Engineer: The target is a response regulator receiver domain-containing protein from Reichenbachiella: MLRKALIVDDEDDIGLMVSRILTKEGLQAEHVNRIAAAKDKVQDGEYQAYLLDLNLPDGTGFDLIPLIRAQSPNARVIVISAHDGVYEMERVAQEKVHTFIKKPFTKSQIIEAIQGLEVQ

The starting design is a 67-residue minibinder: PTREEKLRAMDVLMDGDGVSRLTPAQFERVVEIGPLIYRLQGFTEMTDAELMAKARARIEEVLRRAQ

The predicted pose of the binder on its target:
Amino acid sequence: MLRKALIVDDEDDIGLMVSRILTKEGLQAEHVNRIAAAKDKVQDGEYQAYLLDLNLPDGTGFDLIPLIRAQSPNARVIVISAHDGVYEMERVAQEKVHTFIKKPFTKSQIIEAIQGLEVQ
Amino acid sequence: PTREEKLRAMDVLMDGDGVSRLTPAQFERVVEIGPLIYRLQGFTEMTDAELMAKARARIEEVLRRAQ
């Protein structure tokens, strides 16, 4: 019924902050703090958007994107990262990331990234 | 800071929400927590003093616009 987003970030307070922003915009939001937990959630296929940090304690957030595409080909992938180097931006393009947000991020950037998100 | 204090600071600094209801003590507490909130967003190159000033300026701006 509601639009649902998964936040993948190893900092629990970032999960809280971004969840607060999304909930005020009328989304359901869930947060996990490592790739392994995110993989379990991806298999459920319940999310219309994924907000991914790239540096996680158990690997790179980029590795989730093929799994997301396989399970939920229409889900929106948003990347939030401290780094926008050549490697990151090439992967962003290759993986068809909807929005890349360079830290520091703003509330407006998060809101803009989820504009037009469809209900399942 | 407590979870409640973090949520208030997030609402105040990111949304401008609840600014008009801050007591003077809550105002100063949000400023004190400002560096934590801003560093979570990624403002990692600024000092505590600079980030506290940023928080104060944000609150004052919101109050000014509410006129």

Where do they meet?

Analyst: The target site comprises Asp13, Ile14, Leu16, Met17, Arg20, Ile21, Lys24 and Lys107 in helices, and Lys103, Pro104, Phe105 and Thr106 in a loop. The binder faces it with its first two helices and adjoining loops. All structures and outcomes here are computed from modeled complexes, not measured. Each mutant is compared with the parent, the best design so far.

Engineer: I'm deciding whether to order Met14Arg. Does it bind better or worse than the parent?

Analyst: Far worse, by prediction. In helix 1, binder Met14 rests against target Met17 and Ile21. With arginine, no reliable complex emerges, probably because a charge suits that hydrophobic patch poorly.

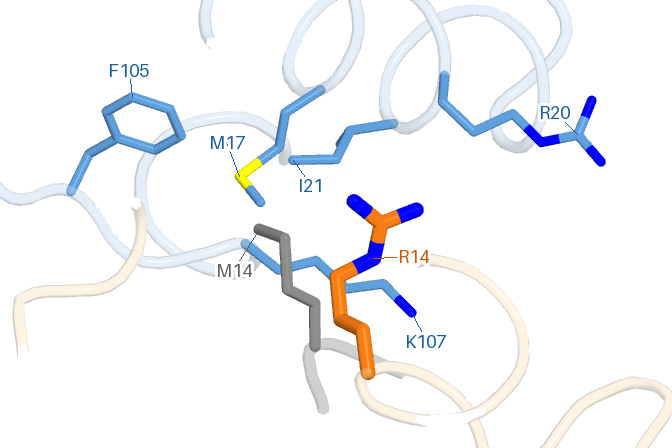
Met14Arg near target Met17, Arg20 and Ile21, with the old side chain gray, the new one orange and target residues blue. In every panel, a dashed line is a polar contact in that particular model; the text counts only contacts that most of the models share.

Engineer: If Gly42Trp were built, would it beat the parent?

Analyst: Yes, it is predicted to, and it becomes the parent. Binder loop residue Gly42 grazes target Lys103 and Pro104, while tryptophan only grazes Pro104. Binder Arg3 and Lys6 gain packing against target Leu16, but binder Met14, Asp15 and Leu40 each lose some. These contacts don't clearly explain the gain.

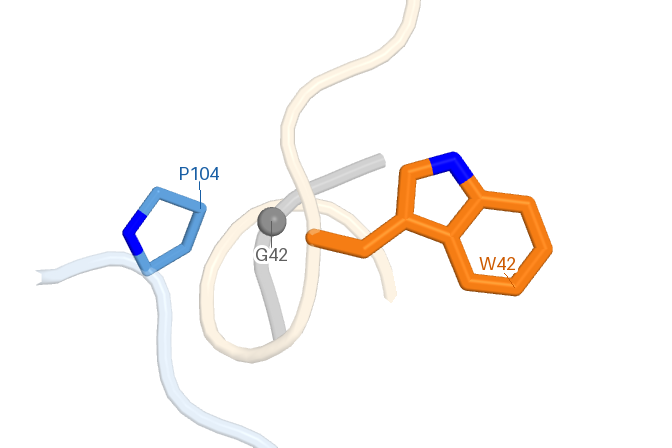
Gly42Trp beside target Pro104, with the old binder laid onto the new pose.

Engineer: What's the likely effect of Leu40Ala?

Analyst: A large predicted loss in binding. In helix 2, binder Leu40 lies against target Asp13 and Met17, and the mutant has no dependable placement. Losing nonpolar bulk may be the cause, at least in this parent carrying Trp42.

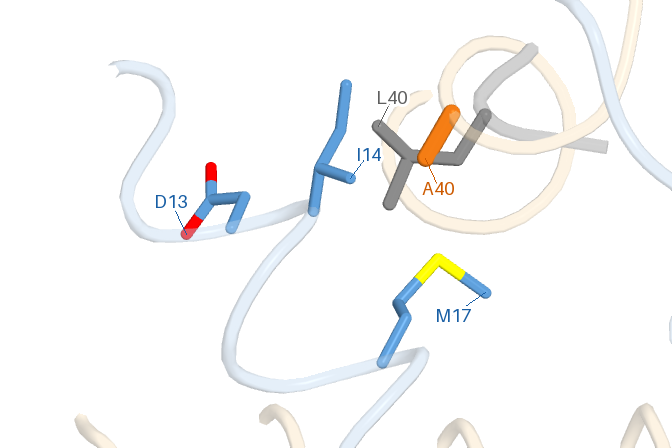
Leu40Ala with target Asp13, Ile14 and Met17.

Engineer: Does Arg3Ile + Met10Val + Arg39Ile + Gln41Leu compromise recognition of the target?

Analyst: Yes, severely, in the prediction. Binder Arg3 and Met10 touch target Leu16, binder Met10 and Gln41 touch target Met17, and binder Arg39 has no steady contact. The mutant finds no convincing fit, and no single change can be blamed.

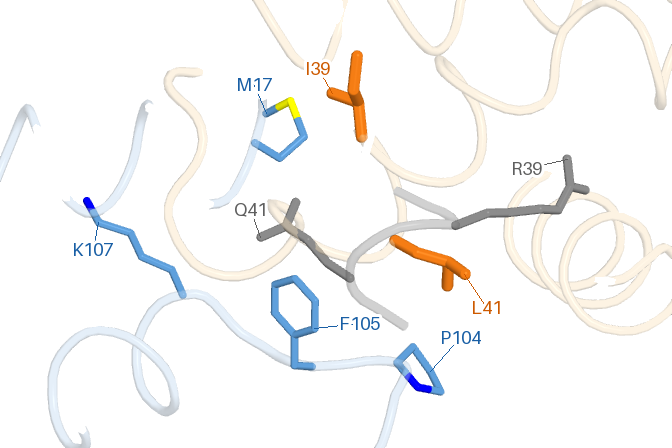
Gln41Leu and Arg39Ile with target Met17, Pro104, Phe105 and Lys107.

Engineer: Is the binder improved by Leu40Ala + Trp42Gly?

Analyst: It appears so; predicted binding improves. This new parent is simply the starting design with Ala40. The alanine keeps target Asp13 but loses Met17, and binder Gly42 again brushes target Lys103 and Pro104. Binder Met14 and Asp15 gain packing against target Lys107, and binder Gln41 regains a backbone hydrogen bond with target Phe105. So Ala40 fares badly with Trp42 and well with Gly42, perhaps because glycine's flexibility lets the neighboring backbone settle against the target.

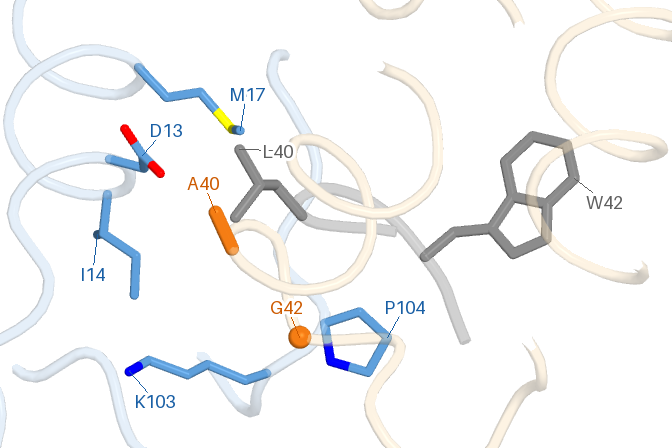
Leu40Ala + Trp42Gly with target Asp13, Ile14, Met17, Lys103 and Pro104.

Engineer: Could Asp11Gly + Gln41Ile weaken the interaction?

Analyst: Yes, it is expected to weaken it greatly. Binder Asp11, in helix 1, forms salt bridges with target Arg20 and Lys24, whereas glycine hardly reaches Arg20, which pairs with binder Asp15 and Asp17 instead. Binder Ile41 keeps the backbone bond to target Phe105 but lacks glutamine's side-chain hydrogen bond. The lost bridges and glycine's tendency to loosen helices are plausible causes, though neither is isolated.

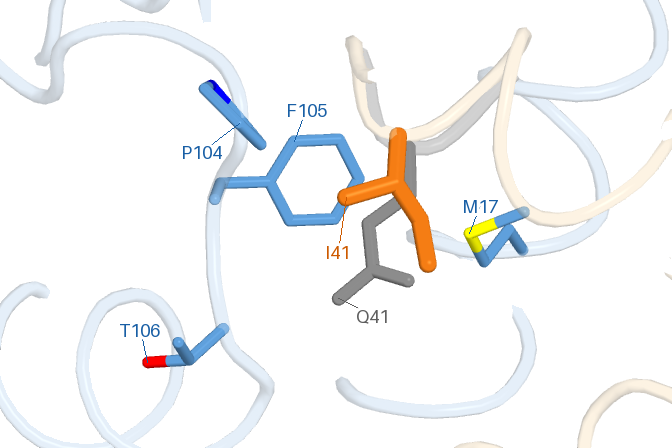
Gln41Ile with target Met17, Pro104, Phe105 and Thr106.

Engineer: Would Met14Leu + Asp17Glu + Leu36Thr + Ile37Val bind better or worse if I ordered it?

Analyst: Better, by prediction, and all four changes carry forward. Binder Leu14 covers target Met17 and Ile21 but gives up Lys107, and binder Glu17 preserves the loop's salt bridge to target Lys24. In helix 2, Thr36 largely withdraws from target Asp13, Val37 stays on target Met17, and Ala40 gains target Ile14. The chemistry is mostly conserved, and the credit belongs to the set.

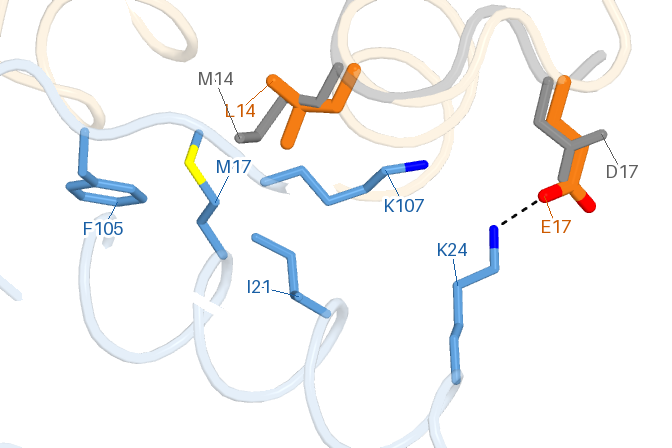
Met14Leu and Asp17Glu with target Met17, Ile21, Lys24 and Lys107.

Engineer: Assuming Ser20Asp + Ile33Val + Gln41Met + Phe43Tyr were built, would it beat the parent?

Analyst: Probably not; they are predicted to be about even, so the parent stays. Binder positions 20 and 33 make no steady target contact either way. Binder Met41 still meets target Met17 and Phe105, and loop residue Tyr43 offers target Pro104 an aromatic ring, as phenylalanine does.

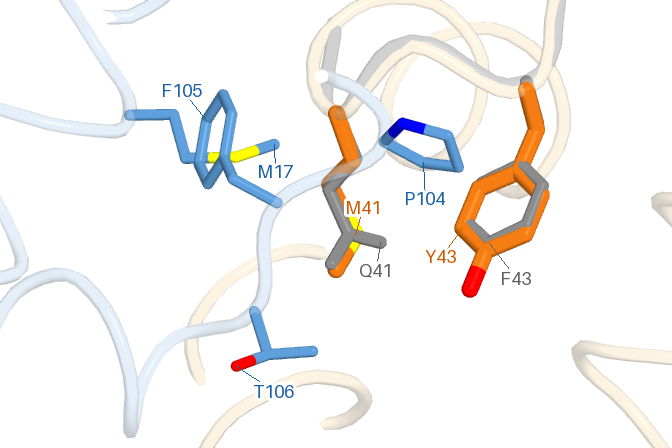
Gln41Met and Phe43Tyr with target Met17, Pro104 and Phe105.

Engineer: What should I expect from Gln41Met alone?

Analyst: No real change in predicted binding. Methionine loses glutamine's side-chain hydrogen bond to the backbone of target Phe105, but retains the packing and the bond between backbones. That suggests the side-chain bond is dispensable.

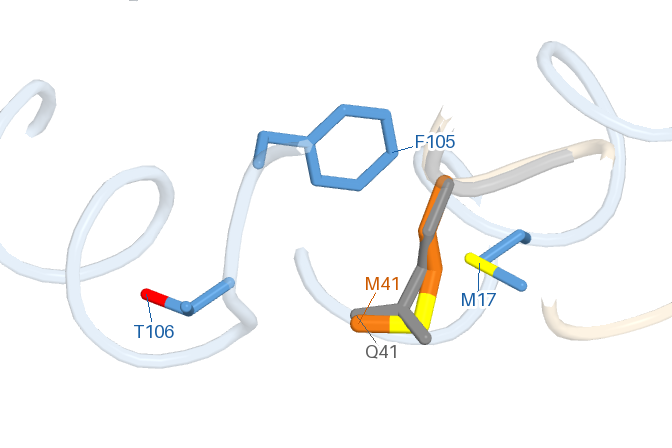
Gln41Met with target Met17, Phe105 and Thr106.

Engineer: Does Lys6Glu + Leu7Pro compromise recognition?

Analyst: Yes, modeled recognition suffers badly. In helix 1, binder Lys6 forms a salt bridge with target Asp13, and binder Leu7 leans on target Leu16 and Arg20. The mutant cannot be placed reliably. Glutamate may repel the aspartate, and proline may disrupt the helix.

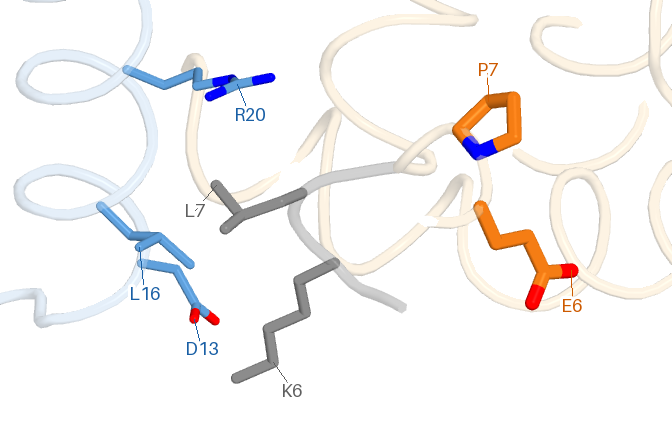
Lys6Glu + Leu7Pro laid onto the parent's pose, with target Asp13, Leu16 and Arg20.

Engineer: Does Gln41Met + Phe43Tyr improve the binder?

Analyst: It appears not; predicted binding is about the same, and neither change is kept. Packing against target Met17, Pro104 and Phe105 persists, and tyrosine's hydroxyl picks up no target partner.

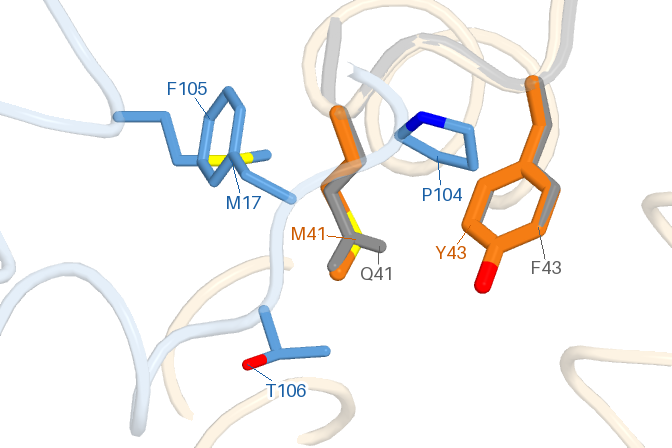
Gln41Met + Phe43Tyr beside target Met17, Pro104, Phe105 and Thr106.

Engineer: Could Met10Tyr weaken the interaction?

Analyst: Yes, it is predicted to. Like methionine, tyrosine reaches from helix 1 to target Leu16 and Met17. It adds a hydrogen bond to the backbone of target Asp13, but binder Lys6 stops packing against that residue. The rigid ring may fit less comfortably than a flexible chain.

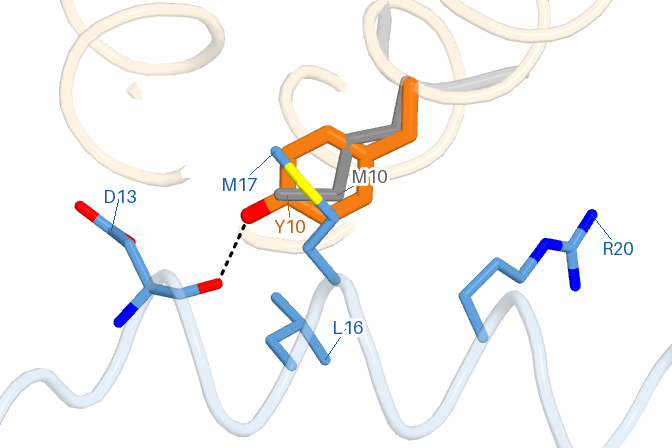
Met10Tyr with target Asp13, Leu16, Met17 and Arg20.

Engineer: I'm considering ordering Asp15Glu. Is it better or worse than the parent?

Analyst: Worse; computed binding drops. Binder Asp15, in helix 1, bridges target Lys24 and Lys107, while glutamate holds only Lys107. The charge is unchanged, so the shorter side chain seems better positioned between the lysines.

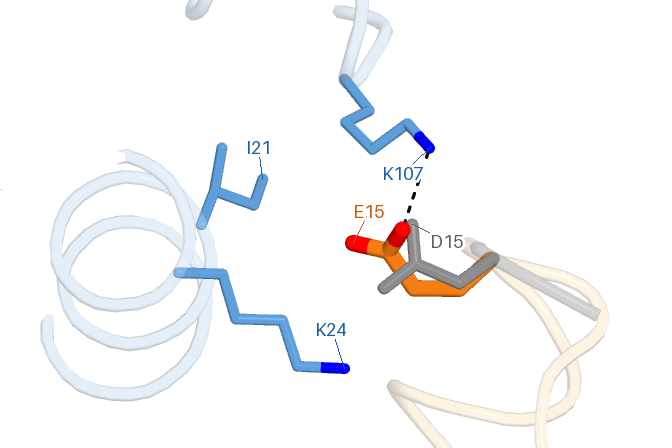
Asp15Glu with target Ile21, Lys24 and Lys107.

Engineer: Would Met10Ile + Leu14Phe + Gln41Glu + Arg65Ala, once built, beat the parent?

Analyst: Probably not; it is predicted to fall far short. Binder Ile10 keeps its partners, Phe14 additionally reaches target Phe105, Thr106 and Lys107, and binder position 65, in helix 3, makes no steady contact. However, binder Glu41 loses its side-chain contacts with target Phe105, and binder Arg3, Lys6 and Val37 lose packing. The larger ring might push the surfaces apart, but the causes aren't separable.

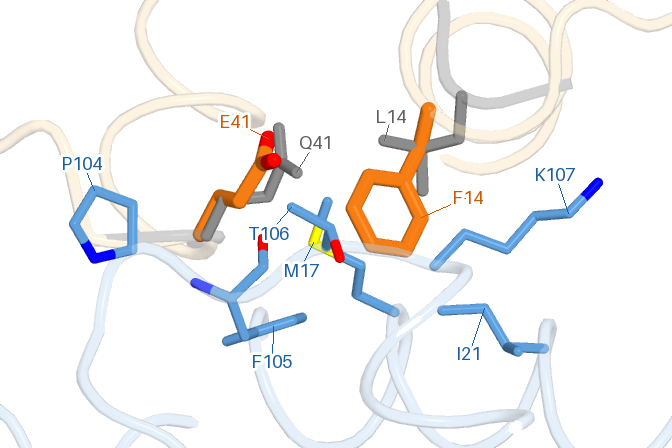
Gln41Glu and Leu14Phe with target Met17, Ile21, Phe105, Thr106 and Lys107.

Engineer: What's the likely effect of Asp11Ala + Glu17Phe?

Analyst: A large loss in modeled binding. The salt bridges from these positions to target Arg20 and Lys24 vanish, and the binder sits differently, with its Phe17 against target Asn55 and His83 and its Ala11 skimming target Ala82 and His83. The acids probably help locate the binder.

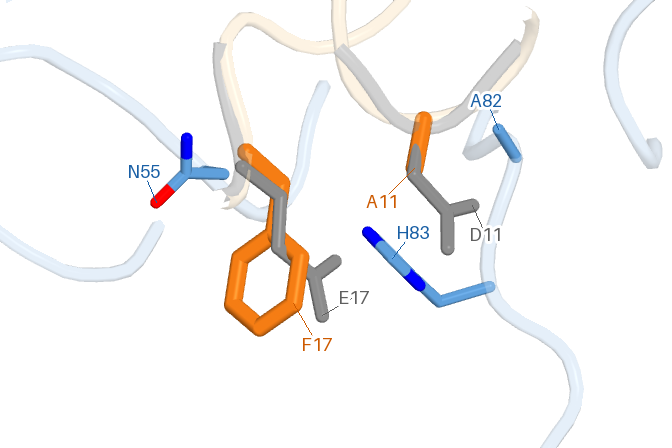
Asp11Ala + Glu17Phe with target Asn55, Ala82 and His83, the old binder laid onto the new pose.

Engineer: Is recognition compromised by Asp11Trp + Leu14Gln?

Analyst: Yes, heavily, according to the prediction. No trustworthy complex forms. Tryptophan cannot replace the salt bridges to target Arg20 and Lys24, and glutamine brings a polar group to target Met17 and Ile21. Either could be responsible.

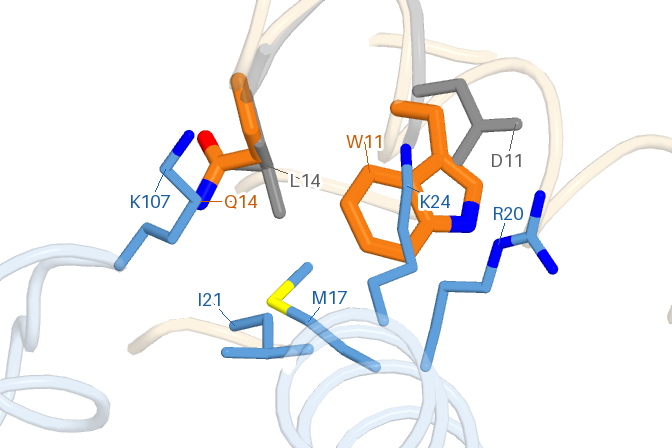
Asp11Trp + Leu14Gln laid onto the parent's pose, with target Met17, Arg20, Ile21 and Lys24.

Engineer: Is the binder improved by Leu7Val + Asp11Thr + Leu14Glu + Val37Lys?

Analyst: It appears not; predicted binding worsens sharply. Binder Val7 loses target Arg20, and binder Thr11 offers that arginine a hydrogen bond in place of aspartate's salt bridges. Binder Glu14 leaves target Met17 and Ile21 for Lys107, while binder Lys37 remains against target Met17. Charges around this nonpolar patch plausibly contribute.

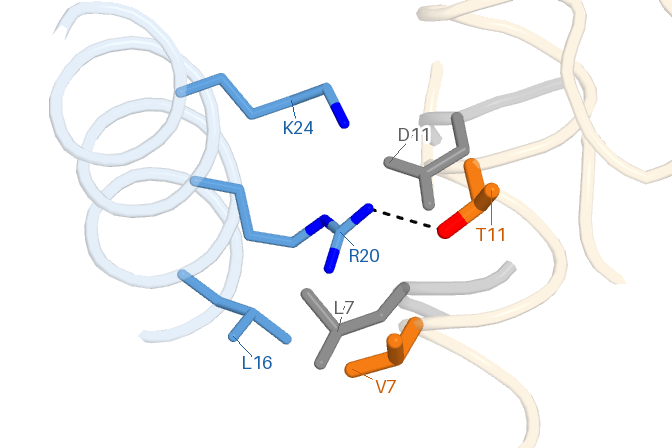
Leu7Val and Asp11Thr with target Leu16, Arg20 and Lys24.

Engineer: Could Val37Gln + Phe43Leu weaken the interaction?

Analyst: Yes, a steep drop is predicted. Binder Val37 touches target Met17 and binder Phe43 rests on target Pro104, but the mutant has no settled position. Added polarity, the missing ring or both may be the reason.

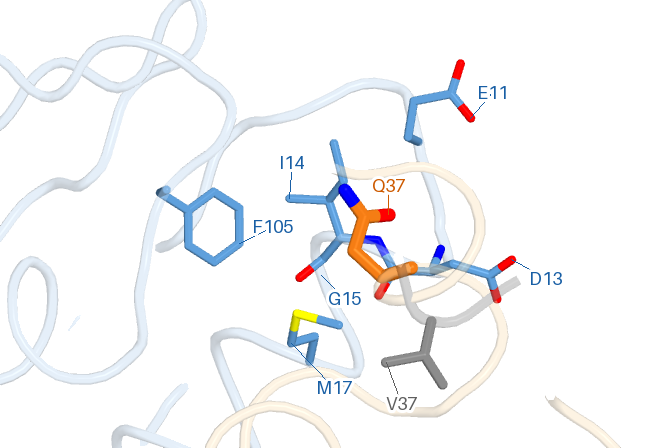
Val37Gln laid onto the parent's pose, with target Asp13, Ile14, Met17 and Phe105.

Engineer: Which design is best overall?

Analyst: The one carrying Met14Leu + Asp17Glu + Leu36Thr + Ile37Val + Leu40Ala, which has a confidently modeled interface and is predicted to bind far better than the start: PTREEKLRAMDVLLDGEGVSRLTPAQFERVVEIGPTVYRAQGFTEMTDAELMAKARARIEEVLRRAQ

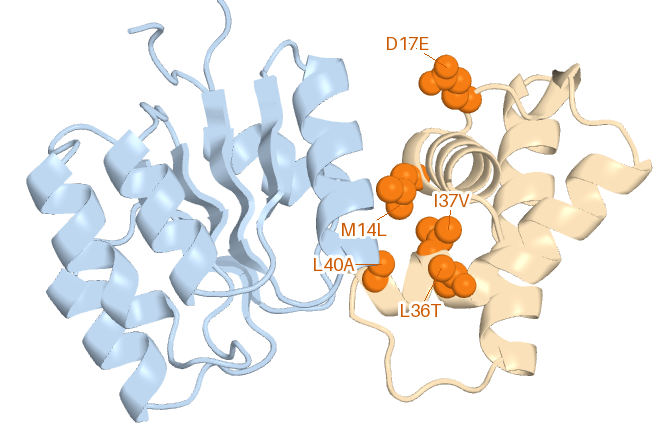
The final complex, with the target pale blue, the binder pale orange and side chains that differ from the start as orange spheres.

Engineer: What does this target want from a binder?

Analyst: The predictions favor a nonpolar center bordered by complementary charges. Binder Leu7, Met10, Leu14, Val37 and Ala40 cover target Ile14, Leu16, Met17 and Ile21 with nonaromatic side chains, and the small Ala40 is favored alongside Gly42. Acidic binder Asp11, Asp15 and Glu17 meet the basic patch of target Arg20, Lys24 and Lys107, while binder Lys6 pairs with target Asp13. Binder position 41 takes glutamine or methionine, its backbone bonded to target Phe105, and position 43 takes phenylalanine or tyrosine against target Pro104.

In the binder, the predictions argue against arginine at 14, tyrosine at 10, glutamate at 15, and Ala40 together with Trp42. Less directly, since these changes come in groups, they discourage removing the acid at 11, putting polar residues at 14 or 37, and placing proline within helix 1.